The target is pyridoxamine 5'-phosphate oxidase from Micrococcaceae.

Target sequence: MMFEHDNPILELTDDQSWKLLKNTSHGRIVLTAAGETDIFPINYMVHDAVLLMRSAPGTKLAEITINENVVFETDGITSEEAWSVVVKGTARVLQSGEEIAEAESLGLKTWIPTMKDFYIEVKPERISGRHFILGDQPERF

Starting nanobody, numbered sequentially along the chain: QVQLQESGGGLVQAGGSLRLSCAVSGITVSSAANYWYRQAPGKQRELVAIILIADITEYADSAKGRFTISRDNTKNTVYLQMDNLKPEDTAVYYCNAKFNRQYYWGQGTQVTVSS

Every structure and binding outcome here comes from computation, not from experiment.

The first variant gives the binder phenylalanine in place of Ile50 and aspartate in place of Ala54, both in CDR2. It ranks lower than the start, which remains the working design. Neither binder can be placed reliably on the target, so contacts cannot tell us whether the added bulk or the new charge is responsible.

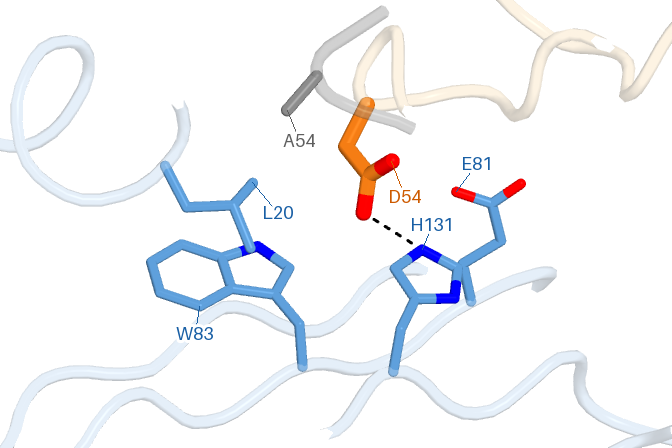
Aspartate (orange) in place of Ala54 (gray), with the old binder laid onto the new pose and target Leu20, Glu81, Trp83 and His131 in blue. Each close-up shows one of several predicted models, with close polar atoms joined by dashes; the description keeps to bonds found in a majority of the models.

With lysine in place of Ser30 in CDR1, predicted affinity increases, and this becomes the working design. The binder now has a credible pose, yet Lys30 makes no consistent contact with the target. No direct interaction explains the gain.

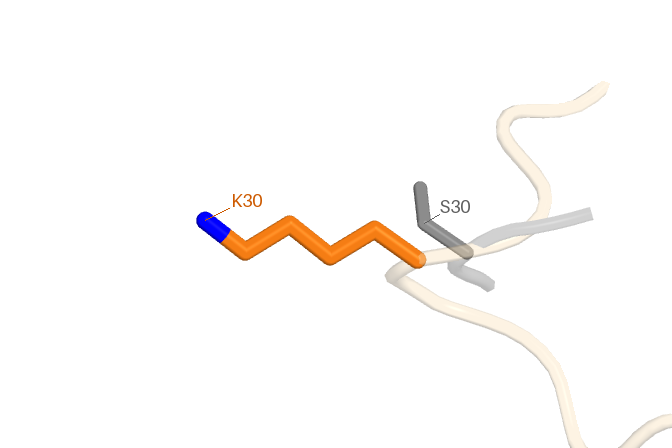
Lysine in place of Ser30, with no target residue near enough to draw.

Histidine in place of Tyr103 in CDR3 leaves the ranking about the same and is not kept. The tyrosine hydrogen-bonds to the backbone of target Asp136 and lies against Gln137 and Pro138, while histidine finds no lasting partner. Those contacts apparently contribute little.

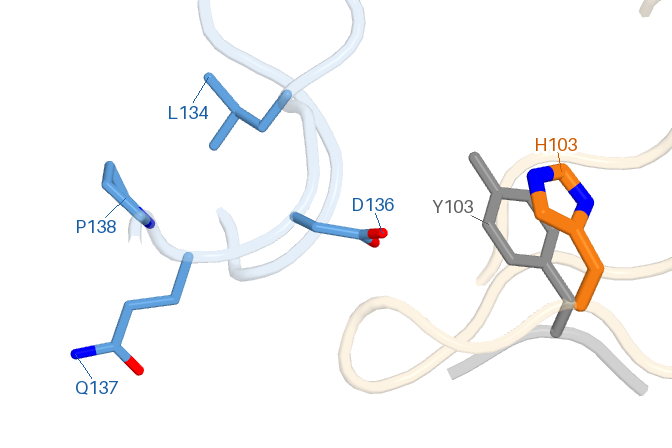
Histidine in place of Tyr103, near target Leu134, Asp136, Gln137 and Pro138.

Proline in place of Thr57 in CDR2 is predicted to weaken binding greatly and is rejected. Thr57 uses its backbone to hydrogen-bond with target Gln16, and the variant has no dependable pose. Proline lacks an amide hydrogen and restricts backbone shape, either of which could disrupt that bond.

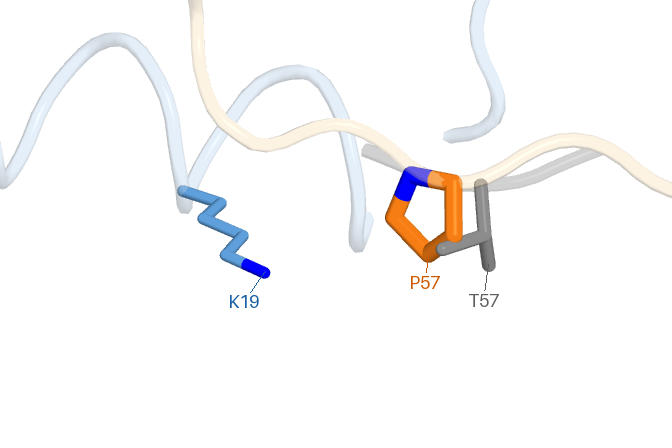
Proline in place of Thr57, with target Lys19.

Lysine in place of Tyr59, also in CDR2, ranks lower, so the tyrosine stays. It only grazes target Phe3, yet the pose becomes uncertain without it. So light a contact hardly explains this, and the ring may instead support the binder's own structure.

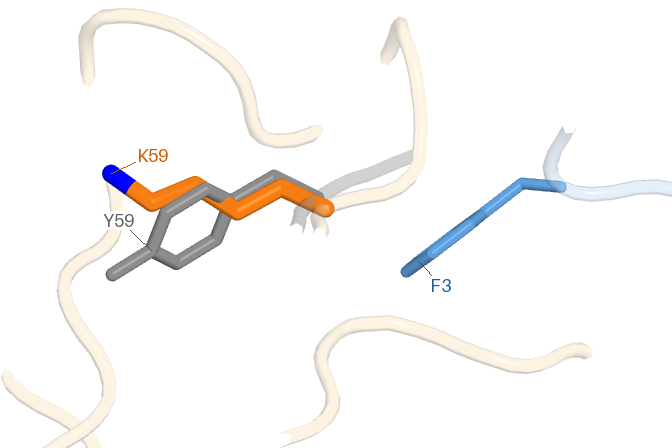
Lysine in place of Tyr59 near target Phe3, with the variant laid onto the earlier design's pose.

Asparagine in place of Glu58 in CDR2 leaves predicted affinity essentially unchanged and is not adopted. Glu58 rests against target Met1 and Phe3 and hydrogen-bonds to Gln16, whereas asparagine merely brushes Leu10. The pose shifts, bringing binder Tyr37 against target His5 with a hydrogen bond, and binder Arg45 against target Phe3. These gains may offset the losses.

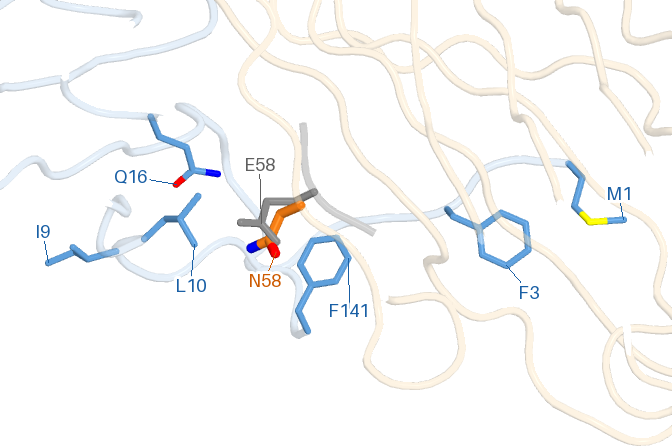
Asparagine in place of Glu58, among target Met1, Phe3, Leu10 and Gln16.

The next variant combines leucine in place of Ala54 with histidine in place of Tyr103. The modelled interface deteriorates, and both are dropped. Like alanine, leucine sits against target Lys19, Leu20 and Asn23, and it adds a backbone hydrogen bond to Lys19. His103 again loses the tyrosine's contacts, the pose shifts, and binder Arg101 gains a hydrogen bond to the backbone of target Gly135. Since the histidine alone is neutral, leucine is the likelier cause, perhaps being too bulky to lie against this target helix.

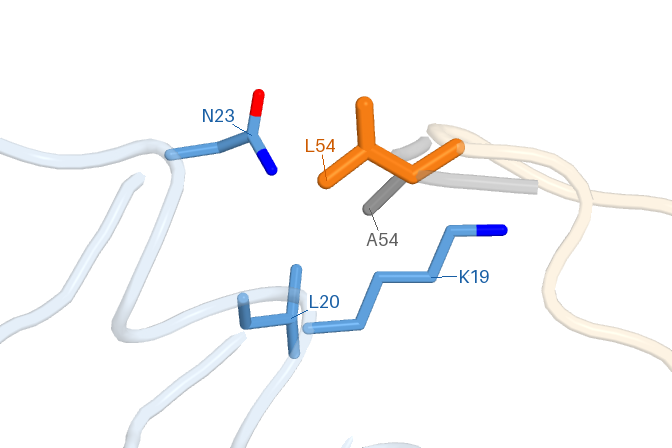
Leucine in place of Ala54, beside target Lys19, Leu20 and Asn23.

With valine in place of Ile56 in CDR2, predicted affinity decreases sharply, so isoleucine is retained. It nestles against target Gln16 and Leu20, while the valine variant cannot be positioned with confidence. Valine is just one carbon smaller, suggesting that this hydrophobic contact needs isoleucine's full reach.

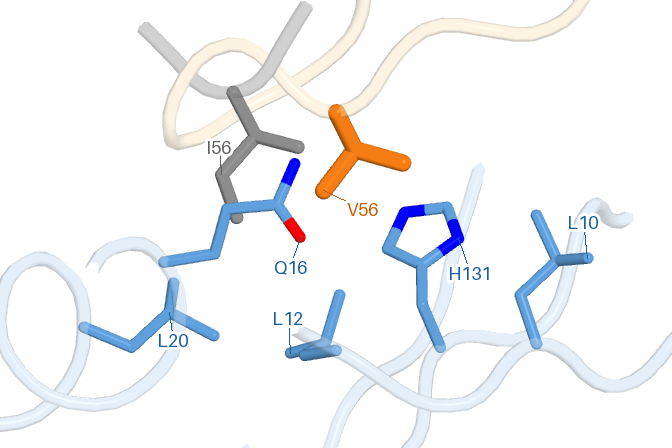
Valine in place of Ile56, among target Leu10, Leu12, Gln16, Leu20 and His131.

Asparagine in place of Ala54 is inferior by the score and is set aside. Alanine's fit against target Lys19, Leu20 and Asn23 gives way to an ill-defined pose. Aspartate, leucine and asparagine differ in polarity, but all are larger than alanine and all appear in lower-ranking variants. Limited room is a reasonable inference, though only asparagine is tested alone.

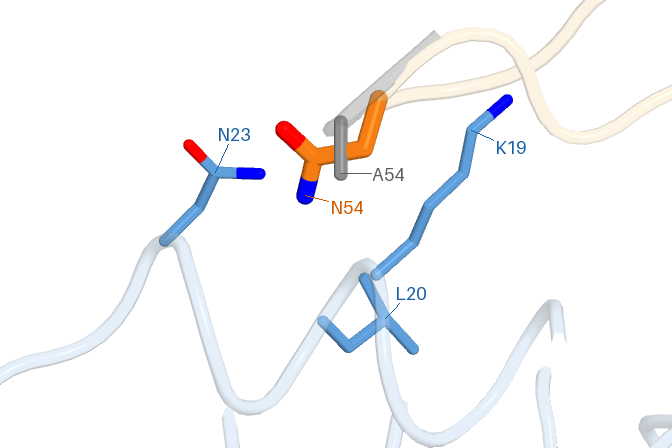
Asparagine in place of Ala54, beside target Lys19, Leu20 and Asn23.

Valine in place of Ala33 in CDR1 is predicted to strengthen binding greatly, and it joins the working design. Alanine scarcely reaches target Glu80 and Glu81, whereas valine presses against Glu81. Binder Leu52 gives up its own contact with that glutamate, and the backbone of binder Asp55 gains a hydrogen bond to target Lys19. Even a charged residue has a nonpolar stem, and valine's extra methyl groups may fill a gap beside it.

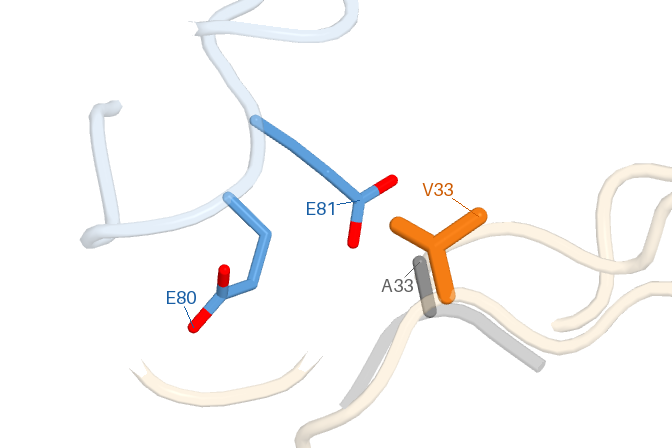
Valine in place of Ala33, next to target Glu80 and Glu81.

Arginine in place of Phe99 in CDR3 ranks about level with the working design and is not carried forward. Phenylalanine only skims target Glu80. Arginine forms a salt bridge with it and a hydrogen bond to target Ser79, while binder Lys98 also settles against Glu80. The cost of stripping water from these charged groups may cancel the benefit.

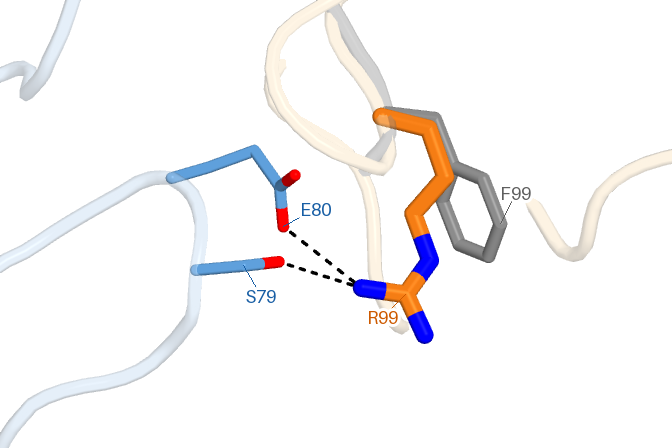
Arginine in place of Phe99, next to target Ser79 and Glu80.

Tyrosine in place of Lys98 comes together with asparagine in place of Tyr103, both in CDR3. The modelled interface improves, and the working design takes both. Tyr98 preserves lysine's hydrogen bond to the backbone of target Leu134 and also leans on Glu80 and Ile133. Tyr103 by now only grazes target Asp136 and Pro138, and asparagine makes no stable contact. Elsewhere, binder Arg101 meets target Leu134 and Gly135, while binder Leu47, Ile50 and Glu58 leave target Phe3. The new ring is a plausible source of the gain, but this variant cannot separate the replacements.

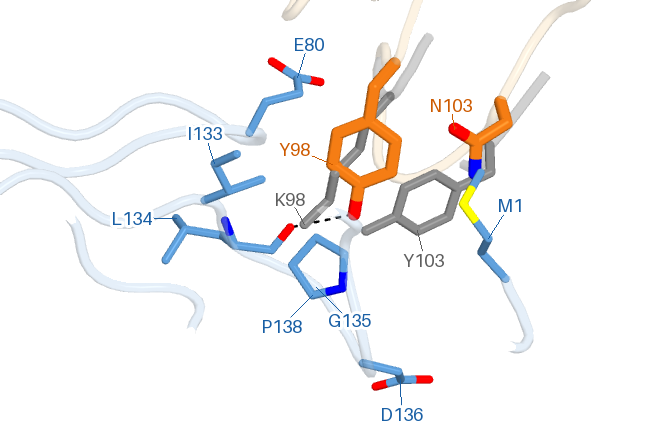
Tyrosine in place of Lys98 and asparagine in place of Tyr103, with target Glu80, Ile133, Leu134, Asp136 and Pro138.

Asparagine in place of Tyr98 is predicted to weaken binding, so the working design stands. The short side chain loses target Ile133 and the Leu134 hydrogen bond, and only just reaches Glu80 and Asp136. Binder Leu47 and Ile50 return to target Phe3, and binder Arg101 leaves target Gly135. Asparagine seems too small to span this gap.

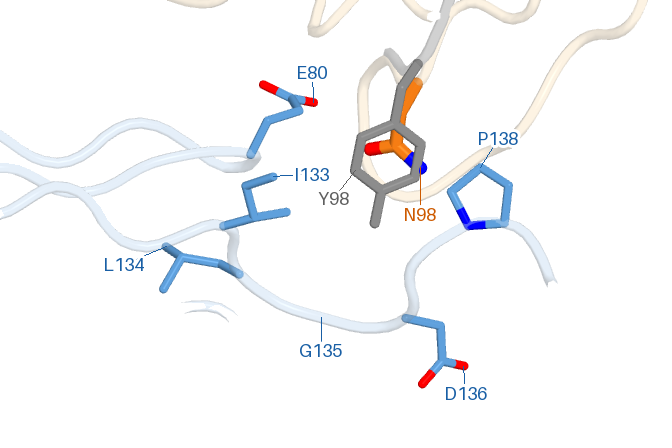
Asparagine in place of Tyr98, among target Glu80, Ile133, Leu134 and Asp136.

Glycine in place of Ser31 in CDR1 makes little difference to the ranking and is not kept. Both residues have only glancing contact with target Glu80, so the serine hydroxyl appears dispensable.

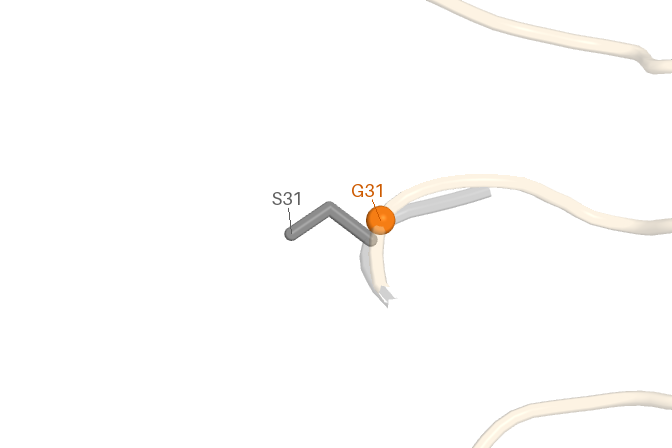
Glycine in place of Ser31, with no target residue close enough to show.

Lysine in place of Tyr98 restores the original residue there. Predicted affinity decreases, and tyrosine stays. Lysine hydrogen-bonds to the backbones of target Leu134 and Asp136 but lacks the ring's contact with Glu80 and Ile133. Binder Leu47 and Glu58 regain target Phe3, and binder Arg101 trades target Gly135 for a backbone hydrogen bond to Glu80. Because Asn103 is present in both designs, this comparison isolates a benefit of Tyr98, probably from its broad aromatic surface.

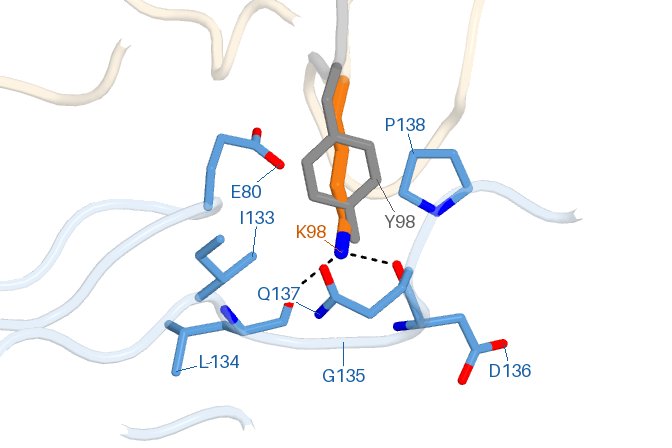
Lysine in place of Tyr98, among target Glu80, Ile133, Leu134 and Asp136.

A variant with aspartate in place of Ser31 and tyrosine in place of Glu58 is roughly equal by the score, and neither is adopted. Aspartate, like serine, only brushes target Glu80. In the working design, Glu58 now lies against target Leu10, Arg140 and Phe141, forming a salt bridge with Arg140. Tyrosine instead meets target Pro8 and Leu10, while binder Tyr35 gains a hydrogen bond to target Asn7 and binder Ile50 reaches Pro8. One set of contacts seems to substitute for another.

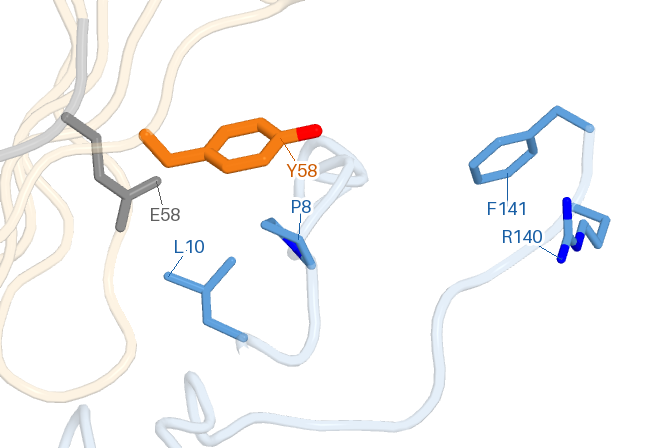
Tyrosine in place of Glu58, among target Pro8, Leu10, Arg140 and Phe141.

With serine in place of Ile56 and isoleucine in place of Thr57, the binder ranks far lower, and both are discarded. Ile56 lies along target Gln16, Lys19 and Leu20, and the Thr57 backbone bonds to Gln16, but the variant has no trustworthy pose. Lost hydrophobic bulk at position 56 would fit the valine result, although either replacement could contribute.

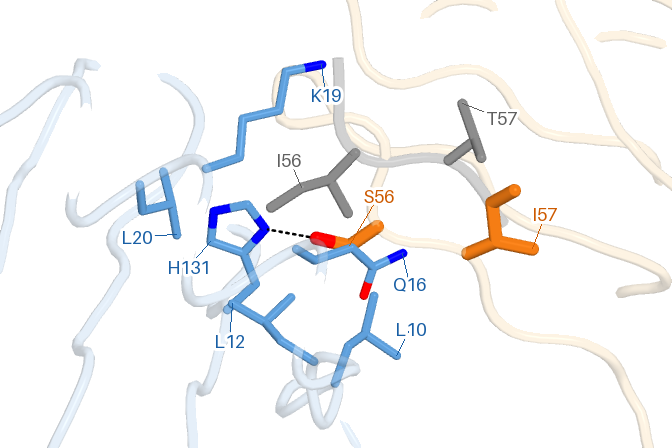
Serine in place of Ile56 and isoleucine in place of Thr57, near target Gln16, Lys19 and Leu20.

Arginine in place of Ala32 in CDR1 is paired with histidine in place of Leu52 in CDR2. The modelled interface deteriorates severely, and the working design is retained. Arginine, like alanine, hardly reaches target Glu81. Leu52 covers target His131 and Ile133, whereas histidine keeps His131, loses Ile133 and lies against Glu81 with a hydrogen bond. Binder Val33 gains target Glu80, but contacts along the target helix disappear: binder Ala54 loses Asn23, Ile56 loses Lys19 and Thr57 loses its bond to Gln16. A polar residue at 52 may pull CDR2 out of position, though the bulky arginine cannot be excluded.

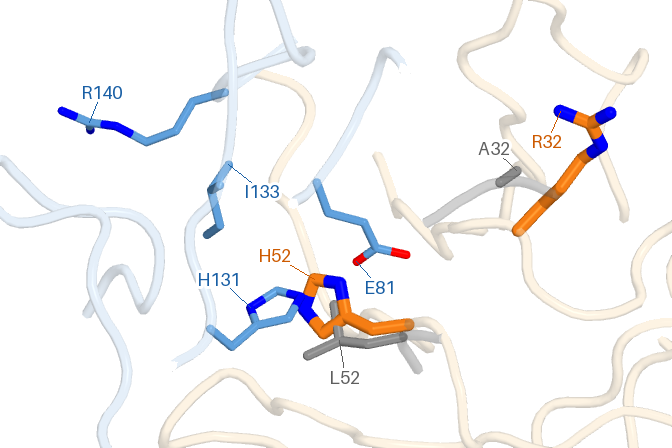
Histidine in place of Leu52 and arginine in place of Ala32, with target Glu81, His131, Ile133 and Arg140.

The best design overall carries Lys30, Val33, Tyr98 and Asn103. It ranks far higher than the start and has a confidently predicted interface.

Final sequence: QVQLQESGGGLVQAGGSLRLSCAVSGITVKSAVNYWYRQAPGKQRELVAIILIADITEYADSAKGRFTISRDNTKNTVYLQMDNLKPEDTAVYYCNAYFNRQNYWGQGTQVTVSS

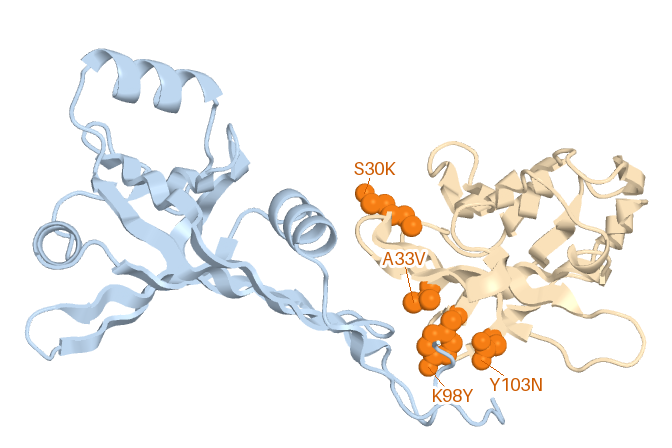
The whole final complex, with the target pale blue, the binder pale orange and side chains that differ from the start as orange spheres.

Against this target, the predictions favor a CDR2 that fits closely along the helix bearing Gln16, Lys19, Leu20 and Asn23. On the binder, that means a small alanine at 54, a full-sized isoleucine at 56 and a backbone at 57 free to hydrogen-bond. Nearby, binder Leu52 and Ile53 offer hydrophobic surface to the target's strands. The clearest gains tied to direct contacts come from valine at 33, against target Glu81, and tyrosine at 98, which combines contact with target Glu80 and Ile133 with a hydrogen bond to Leu134. Lysine at 30 is also favored, for reasons the contacts do not reveal.

Binder Tyr35, Tyr37, Leu47, Ile50 and Ala60 hold the target's tail from Glu139 to Phe141, and binder Asn100 and Arg101 hydrogen-bond to the target loop around Ser79, though none of these is tested alone. Binder positions 31, 58, 99 and 103 appear tolerant, and an added salt bridge at 99 brings no predicted gain. The predictions argue against enlarging Ala54, shortening Ile56, placing proline at 57, exchanging Tyr59 for lysine, removing the ring at 98, or combining arginine at 32 with histidine at 52. Overall, they favor side chains sized to the available space over extra polar bonds.